Student: This site sets a mixed chemical problem. An oily patch on strands sits right beside loops rich in acids, so a binder has to bury greasy side chains and still satisfy charge at the rim. The target is pyroglutamyl-peptidase I from Bacillaceae, an enzyme that trims pyroglutamate from the front end of peptides. The binder is a 68-residue helical minibinder.
Target sequence: MNVLITGFEPFGGMSQNPSSALVSWAEQEVFPGADVKAMTLPVTYSKCAEPVVETLHRWKPDVVLLFGVAAGRQAVTLERIAVNIEDAPGLTDNDGEAPVDRPVVKDGPDAYFSTLPLRSIMENLHEEGIPAAFSYSAGTYICNTTMYRVLHEAAEHGLPLQAGFIHLPASPDMFPDGSKPTMAPETVQKALRTIMNTIIKKEAAV
Starting binder: MKFSKETREQAYKILEILGDEDYAYENLAQYNDPKVIEIFDKFRSGKMSLEEFFRAMLERLSEIEKSQ

Predicted complex (target, then binder):
């Protein structure tokens, strides 16, 4: 089974991003039953999905796990839906773009839905004592754009893959004063192992 | 596009509140429309998938908009 794992570069004046730290960790790990490729994506509307889309066609992953940080969330949040809108007035990407009420794909469907086995993932995360919840909005920024574009590419080309977006809480070093909820890197790593084991077990049962 | 900008924006806002059941009911009651509540009840009871819910809500919100 080929699994693509992605995270994002730092943005918004941050020096780090727990999703890129997760990617760096995953590159060095072995996941029995899967071949893993891991990559860090640019935080730009024009380019965020580009490396993923290229990899979908070249390497043909069976599963795509897109990770990003959502500061302020206490749990690993499983994004159920990506919507066809970019709307981030006053919030610039790393190229200085701040789109307002713009479609991700002109004339594309209103939404795409995660194709990951989200209920099994959530159940197994809870069994491991990891806080997890469903999310019905990935926002209308880079994370949503990336999720939408990946699912759109899979649909348009009939790619037999499962894909979705998973938001991580901030890391402790982002808010050392305790001003926002955080999750230890070790817990995030355990969450990824739990997600991978769920996906590998689901593939074996089919 | 099949739906107006206003209808799509209302549907997107509804997605943002689905995680809090009581808050969702509070918001949806403001439409004063039994079918909106019925669609949400089917979703929360598992009789309707998220995709079916989103589509049904878009269609019903569009009908409400056109009746005004």
């Amino acid at each position: 089974m080929n699994v693509l794992i992605t995270g994002f570069e730092p943005f918004g004046g941050m020096s780090q991003n727990p999703s890129s730290a997760l990617v760096s960790w995953a590159e060095q790990e072995v996941f029995p039953g899967a071949d893993v490729k891991a990559m860090t994506l640019p935080v730009t509307y024009s380019k965020c999905a580009e490396p993923v889309v290229e990899t979908l066609h070249r390497w043909k992953p069976d599963v795509v796990l897109l990770f990003g940080v959502a500061a302020g969330r206490q749990a690993v949040t499983l994004e159920r839906i990506a919507v066809n809108i970019e709307d981030a007035p006053g919030l610039t990407d790393n190229d200085g773009e701040a789109p307002v009420d713009r479609p991700v794909v002109k004339d594309g469907p209103d939404a795409y839905f995660s194709t990951l086995p989200l209920r099994s993932i959530m159940e197994n995360l809870h069994e491991e004592g990891i806080p997890a919840a469903f999310s019905y909005s990935a926002g209308t920024y880079i994370c949503n754009t990336t999720m939408y574009r990946v699912l759109h590419e899979a649909a348009e080309h009939g790619l037999p893959l499962q894909a979705g977006f998973i938001h991580l809480p901030a890391s402790p070093d982002m808010f050392p004063d305790g001003s926002k909820p955080t999750m230890a890197p070790e817990t995030v790593q355990k969450a990824l192992r739990t997600i991978m084991n769920t996906i590998i077990k689901k593939e074996a049962a089919v | 596009m099949k739906f107006s900008k206003e209808t799509r924006e209302q549907a997107y806002k509804i997605l943002e509140i689905l995680g809090d059941e009581d808050y969702a009911y509070e918001n949806l009651a403001q439409y004063n429309d039994p079918k909106v509540i019925e669609i949400f009840d089917k979703f929360r009871s598992g009789k309707m998938s998220l995709e079916e819910f989103f589509r049904a809500m878009l269609e019903r919100l569009s009908e409400i908009e056109k009746s005004q």
How does the starting design meet the site?

Tutor: With two helices. On helix 1, Lys5 pairs with target Asp101, Arg8 and Tyr12 lie against the loop at target Asp110, and Leu15 and Leu18 cover target Ile81 and Tyr136. Glu9 sits awkwardly near Asp101, acid beside acid. On helix 4, Leu50, Glu51 and Phe54 cover target Phe113 and its neighbors. One caution: the structures and every verdict here come from a prediction model's judgment of the interface, and nothing was measured in a lab.

Student: The first variant carries Leu15→Met/Leu58→Arg. Position 15 touches target Ile81, and position 58 lies near target Asp110. Would the pair tighten or loosen the grip?

Tutor: Loosen it, by a large predicted margin. The model no longer places the binder confidently, so there are no new contacts to read. Arginine might seem suited to a spot near an acid, and the contacts don't say why the pair fails or which replacement is to blame. The starting design stays the incumbent.

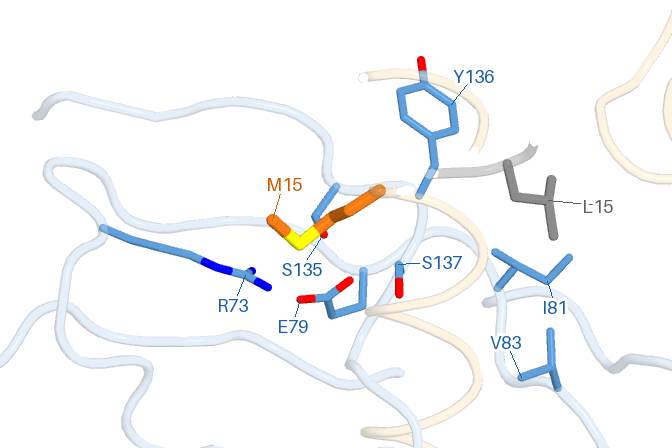
Leu15→Met laid onto the earlier design's pose, with the old side chain gray, the new one orange, and target residues including Ile81, Val83 and Tyr136 blue. Only one of the repeated predictions is pictured each time, with dashes for its possible hydrogen bonds; some don't hold up in repeat predictions, and the text doesn't count them.

Student: Next is Val36→Ala/Glu51→Gln. Val36 is on helix 3, without steady target contact, while Glu51 lies against target Phe113. Beneficial, detrimental or neutral?

Tutor: Detrimental, and heavily so in the prediction. The confident pose disappears again. Glutamine is nearly glutamate's size but lacks its charge, so that charge may matter, though Val36→Ala came along and could share the blame. The incumbent is unchanged.

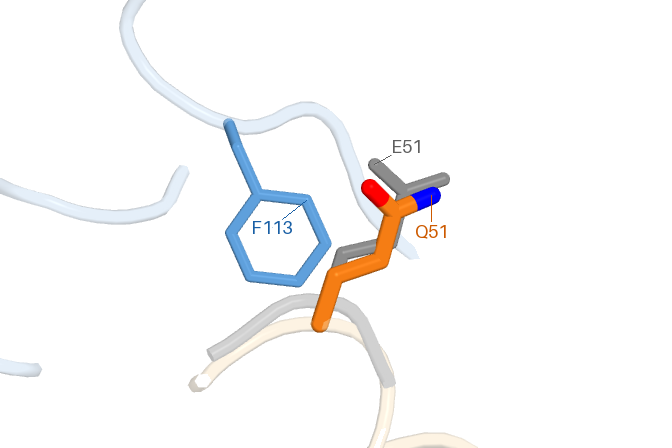
Glu51→Gln beside target Phe113.

Student: Now Arg8→Leu/Tyr12→Gln/Leu15→Ile/Leu50→Phe, four contact positions at once. Tighter, looser or the same?

Tutor: Much looser, as modelled, with no trustworthy pose left. Arg8 had rested on target Asp110, and Tyr12 had covered target Val83 and Ile85 while its side chain hydrogen-bonded to the backbone of Asp110. Losing a positive charge and an aromatic ring there probably hurts, but the bundle can't separate the four. The incumbent stands.

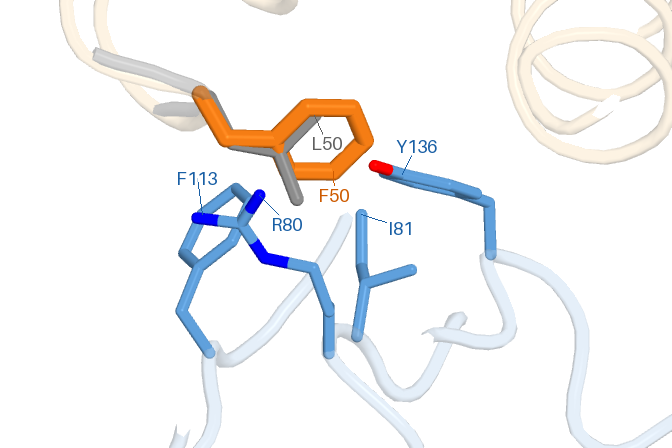
Leu50→Phe laid onto the earlier design's pose, near target Arg80, Ile81, Phe113 and Tyr136.

Student: The next variant has Glu9→Leu/Gly19→Ser/Arg55→Asn/Ser67→Ala. Glu9 is the acid near target Asp101, Gly19 lies near target Tyr136, and the other two have no steady contact. Would it tighten the grip?

Tutor: Tighten it, the model predicts, and all four replacements carry forward. Leu9 removes the like charge near Asp101 and lightly meets target Ile85. The Ser19 side chain gains hydrogen bonds to the backbone of target Tyr136 and Ser137, and Leu50 now reaches target Ile81. Relief from acid-acid repulsion is a plausible reason, but the shares can't be divided.

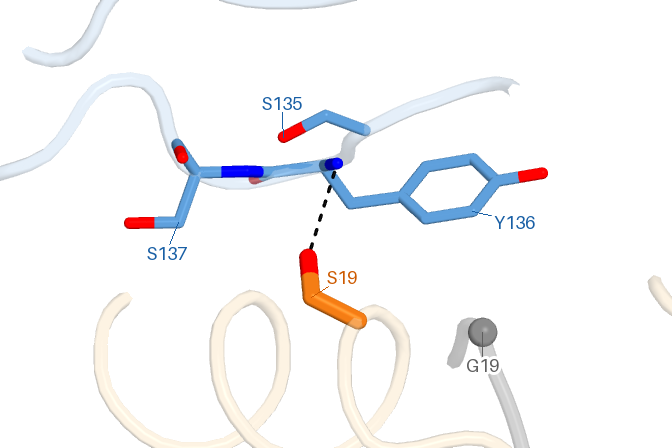
Gly19→Ser near target Ser135, Tyr136 and Ser137.

Student: On that new incumbent comes Lys5→Leu/Asn27→Lys. The first gives up the salt bridge to target Asp101; the second is on helix 2, away from the target. What label fits?

Tutor: Beneficial, by prediction, so both replacements are kept. That is surprising on paper: Leu5 only grazes target Ile85 and Asp101 where Lys5 had a charge pair, and Lys27 has no steady contact. The contacts don't explain the gain, nor which replacement brings it.

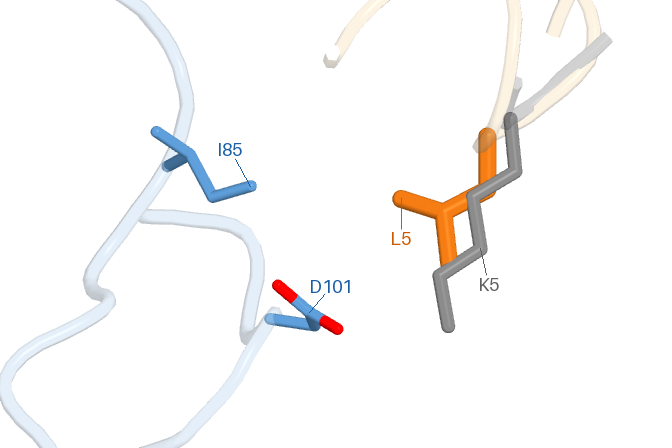
Lys5→Leu near target Ile85 and Asp101.

Student: Then Leu5→Asp/Tyr12→Glu/Leu18→Ile/Leu50→Trp. Two new acids on helix 1, a reshaped side chain over target Tyr136, and a big ring on helix 4. Your verdict?

Tutor: Far looser, in the model's view, and the pose is lost. Placing acids near target Asp101 and Asp110 invites repulsion, which is a likely contributor. Leu18→Ile and Leu50→Trp remain possible culprits too. The incumbent holds.

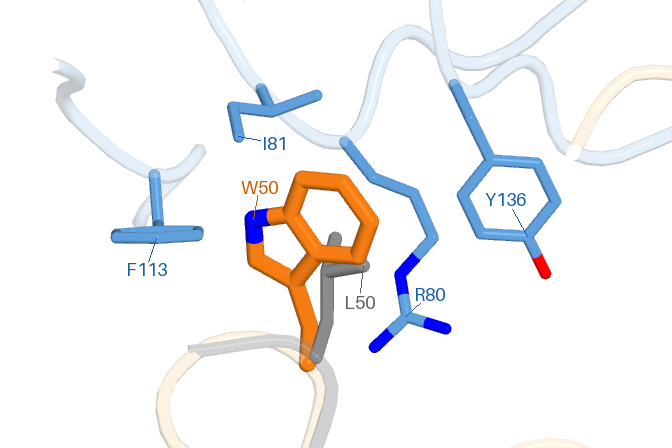
Leu50→Trp laid onto the earlier design's pose, near target Arg80, Ile81, Phe113 and Tyr136.

Student: What about Leu9→Gln/Asp22→Glu/Gln30→Lys/Leu50→Phe? Positions 22 and 30 are on helix 2, off the interface. Tighten or loosen?

Tutor: Loosen it, by prediction, though this time the pose survives. Gln9 makes a hydrogen bond to target Asp101 but gives up Leu9's packing on target Ile85. Phe50 touches the same four target residues as Leu50 did. Elsewhere, Ser19 loses its bond to the backbone of Tyr136, and Phe54 loses its contact with Asp110. Trading oily contact for a polar one may cost more than it returns, but the bundle leaves that open. The incumbent is retained.

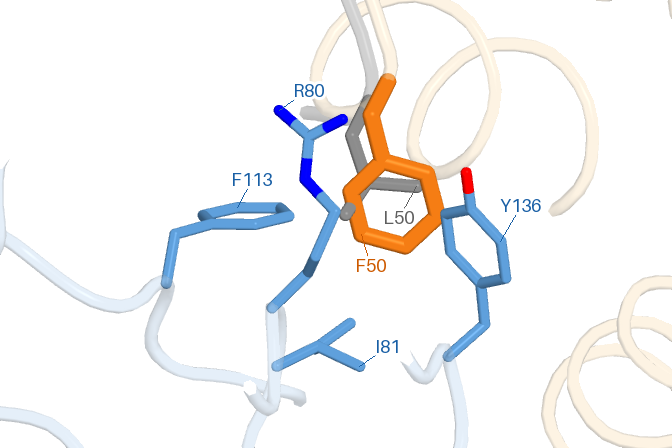
Leu50→Phe near target Arg80, Ile81, Phe113 and Tyr136.

Student: A single replacement now: Leu58→Tyr, on helix 4 against target Asp110. Beneficial, detrimental or neutral?

Tutor: Detrimental, and the predicted drop is large. With nothing else altered, this one belongs to position 58. Leucine rests on Asp110 in the incumbent; tyrosine leaves no confident pose. The ring is bulkier, so crowding is a fair guess. Leu58 stays.

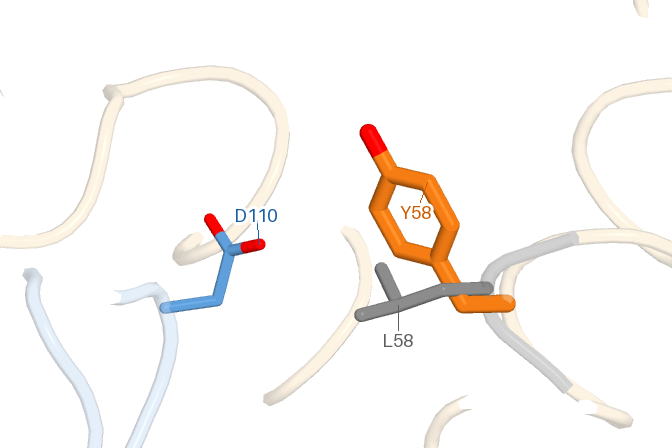
Leu58→Tyr laid onto the earlier design's pose, near target Asp110.

Student: Another single one, Leu15→Ile, at the helix 1 position over target Ile81. Same size, different branching. Tighter, looser or the same?

Tutor: Tighter, the model expects, and Ile15 joins the incumbent. It touches both Ile81 and Tyr136 of the target, where Leu15 touched only Ile81. Tyr12 gains a hydrogen bond to the backbone of target Asn84 and packs on Asp110, and Glu16 reaches target Ser137. There are losses too: Ser19's bond to the backbone of Tyr136, Phe43's contact with Tyr136, and Leu50's with Ile81. The changed branching probably lets helix 1 settle differently.

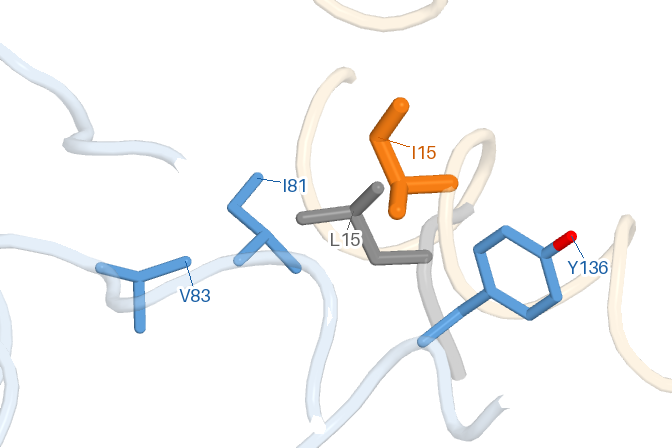
Leu15→Ile near target Ile81, Val83 and Tyr136.

Student: From there, Arg8→Gln/Ser19→Met/Glu51→Ile/Phe54→Ile. In this incumbent, Arg8 has a salt bridge to target Asp110 and its side chain bonds to the backbone of Asn84. Does the variant grip better?

Tutor: Worse, and by a wide predicted margin, with no dependable pose. Glutamine can't replace the positive charge facing Asp110, and isoleucine lacks the ring that Phe54 lays on target Asp110, Ala111 and Phe113. Either could matter, and no single replacement can be singled out. The incumbent remains.

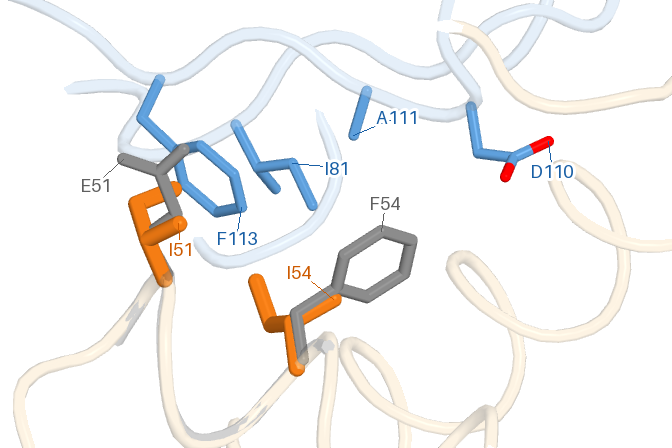
Phe54→Ile and Glu51→Ile laid onto the earlier design's pose, near target Ile81, Asp110, Ala111 and Phe113.

Student: Consider Phe3→Tyr/Ile15→Leu. Phe3 grazes target Asp110 from a loop, and the other swap puts the earlier leucine back. Which label?

Tutor: Detrimental, as predicted. Leu15 drops Tyr136, Tyr12 loses its bond to the backbone of Asn84 and its packing on Asp110, and Glu16 leaves Ser137. Ser19, Phe43 and Leu50 recover their earlier contacts, without making up the difference. Returning to leucine undoes a step already predicted to help, which fits the result; Tyr3 grazes Asp110 just as Phe3 did. Ile15 stays.

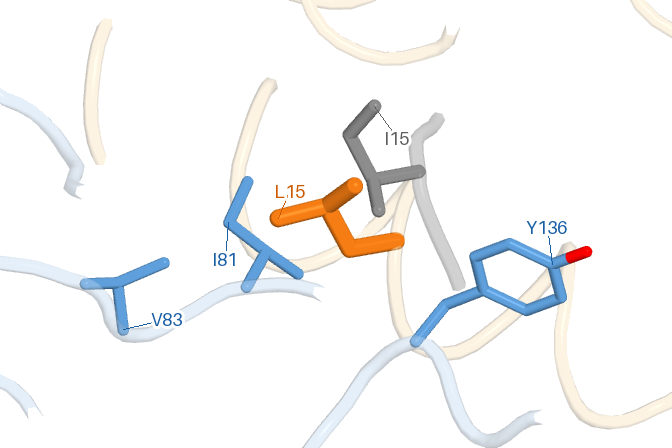
Ile15→Leu near target Ile81, Val83 and Tyr136.

Student: Next, Phe3→Leu/Leu9→Phe/Glu51→Asp/Phe54→Leu. Glu51→Asp keeps the charge but shortens the side chain. Tighter or looser?

Tutor: Looser by far, on the model's reckoning, and the pose goes with it. Phe54→Leu removes an aromatic ring from target Phe113, a reasonable suspect. Yet Leu9→Phe and the shorter acid at 51 are suspects as well. The incumbent doesn't move.

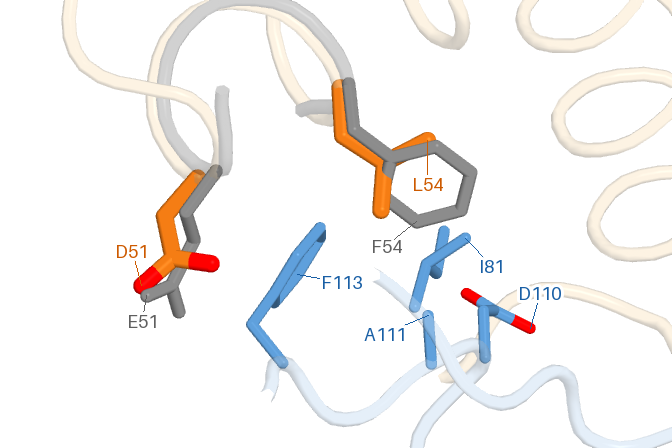
Phe54→Leu and Glu51→Asp laid onto the earlier design's pose, near target Ile81, Asp110, Ala111 and Phe113.

Student: Then Met1→His/Ser19→Glu/Glu51→Tyr/Leu58→Pro. Met1 lies on target Asp107, and the proline goes into helix 4. Would that tighten the grip?

Tutor: No, the prediction is a much looser one, without a confident pose. Proline generally disrupts a helix, so Leu58→Pro may do much of the damage, but the other three can't be cleared. The incumbent is kept.

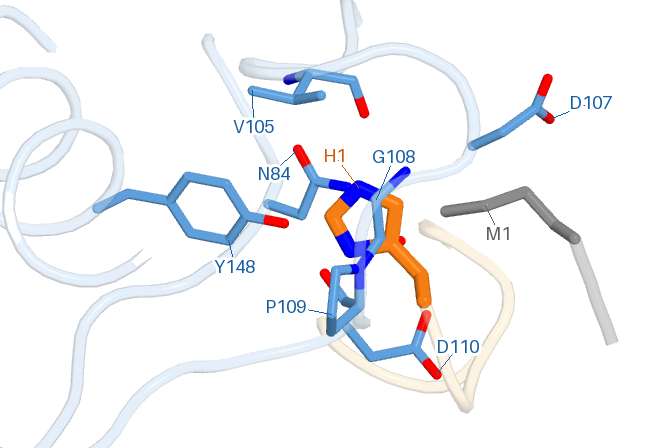
Met1→His laid onto the earlier design's pose, near target residues including Asn84, Asp107 and Asp110.

Student: And Arg8→Asn/Tyr12→Thr/Ile15→Phe/Leu50→Phe? That shrinks two side chains at the acidic loop and enlarges two over the oily patch.

Tutor: Detrimental, with a large predicted loss and no reliable placement. Asparagine has no charge for Asp110, and threonine has no ring to cover target Val83 and Ile85. Those are likely costs, not isolated ones. No replacement is carried forward.

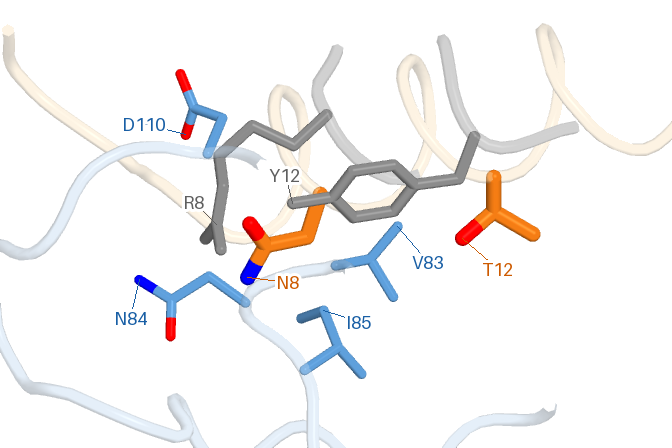
Tyr12→Thr and Arg8→Asn laid onto the earlier design's pose, near target Val83, Asn84, Ile85 and Asp110.

Student: Here is Arg8→Glu by itself, a full charge reversal facing target Asp110. Verdict?

Tutor: Far looser, by prediction, and here the cause is isolated to one position. Arg8's salt bridge to Asp110 becomes acid facing acid, and the confident pose vanishes. Repulsion is the natural inference. Arg8 stays.

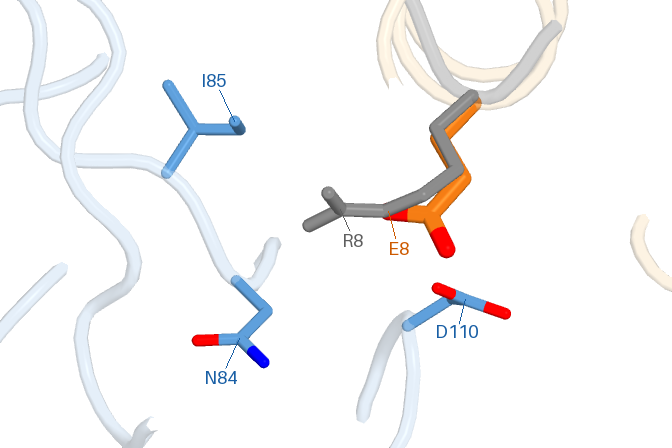
Arg8→Glu laid onto the earlier design's pose, near target Asn84, Ile85 and Asp110.

Student: What of Ile15→Leu/Pro34→Ala, with Pro34 on helix 3 and out of steady contact?

Tutor: It would loosen the grip, the model says. The contacts shift as they did when leucine last returned: Tyr136 is lost at position 15, and Tyr12 and Glu16 lose theirs on Asn84, Asp110 and Ser137. Ala34 touches nothing steadily, so the leucine is the likelier cause. Ile15 and Pro34 remain.

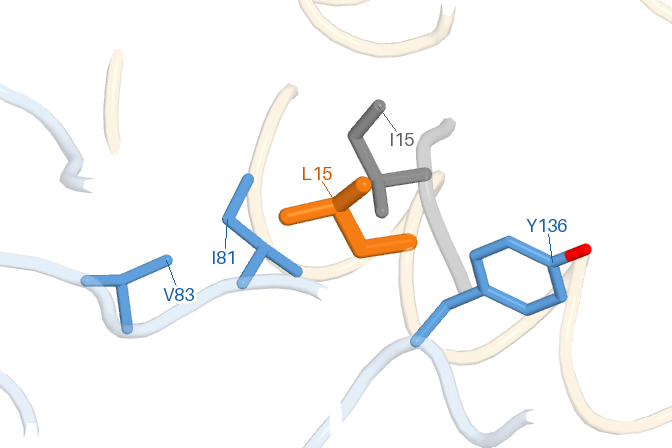
Ile15→Leu near target Ile81, Val83 and Tyr136.

Student: Now Leu5→Lys/Arg8→Leu/Tyr12→Phe/Leu50→Phe. This restores the original lysine, and Tyr12 loses only its hydroxyl. Beneficial, detrimental or neutral?

Tutor: Detrimental, heavily, in the prediction, and no confident pose remains. Leu8 can't pair with Asp110, and Phe12 can't make the side-chain hydrogen bonds Tyr12 makes to the backbone of Asn84 and Asp110. Both losses plausibly count, though the four came together. The incumbent persists.

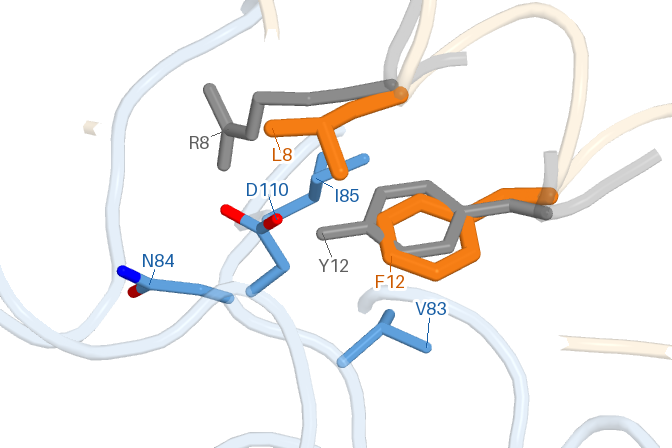
Tyr12→Phe and Arg8→Leu near target Val83, Asn84, Ile85 and Asp110.

Student: And Ile15→Leu/Gln30→Lys, the second on helix 2 away from the target?

Tutor: Looser, as computed. Leu15 again keeps only Ile81, and Tyr12 loses its bond to the backbone of Asn84. Met1 and Leu5 also let go of target Asp107 and Asp101. Lys30 has no steady contact, so position 15 is again the likelier source. The incumbent survives intact.

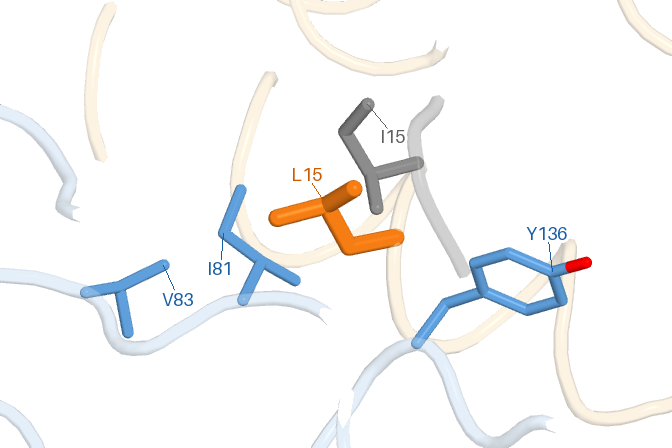
Ile15→Leu near target Ile81, Val83 and Tyr136.

Student: So which design finishes best?

Tutor: The one that took up Leu15→Ile, on top of Glu9→Leu/Gly19→Ser/Arg55→Asn/Ser67→Ala and Lys5→Leu/Asn27→Lys. It is predicted to bind far better than the starting design.
Final binder: MKFSLETRLQAYKIIEILSDEDYAYEKLAQYNDPKVIEIFDKFRSGKMSLEEFFNAMLERLSEIEKAQ

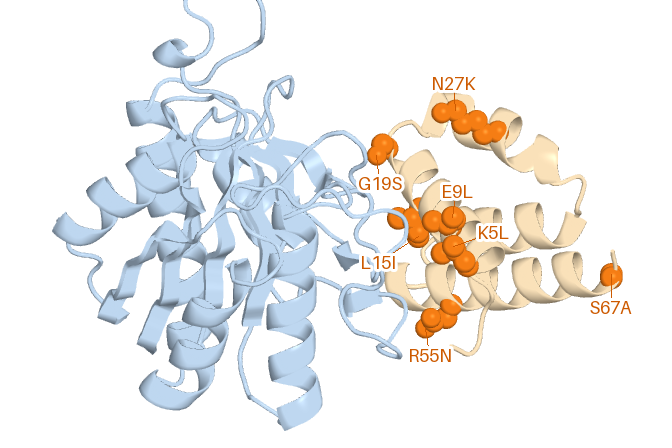
The whole final complex, with the target pale blue, the binder pale orange, and the side chains that differ from the start shown as orange spheres.

Student: What, then, does this target want from a binder?

Tutor: The predictions favor a positive charge at position 8, facing target Asp110; reversing it alone is costly, and each uncharged substitute appears only in failing bundles. They favor isoleucine at 15, over target Ile81 and Tyr136, where leucine is repeatedly worse. They also favor leucine at 58, since tyrosine alone fails there and arginine and proline fail in company.

Other positions deserve more doubt. Tyr12, with its ring on Val83 and Ile85 and its bonds to the loop backbone, Phe54 on Phe113, and Glu51 beside it were never improved on, but they were only ever changed in bundles. The same goes for Leu50, where phenylalanine once kept the pose and still came with a looser prediction. At 5 and 9, leucine arrived in variants predicted to be better, so oily side chains seem tolerated near Asp101, even at the price of a salt bridge.

What to avoid is clearest at the acidic loops: don't add more acid facing them. Don't assume, either, that a new polar contact repays lost oily packing, or that a larger side chain fills the patch better.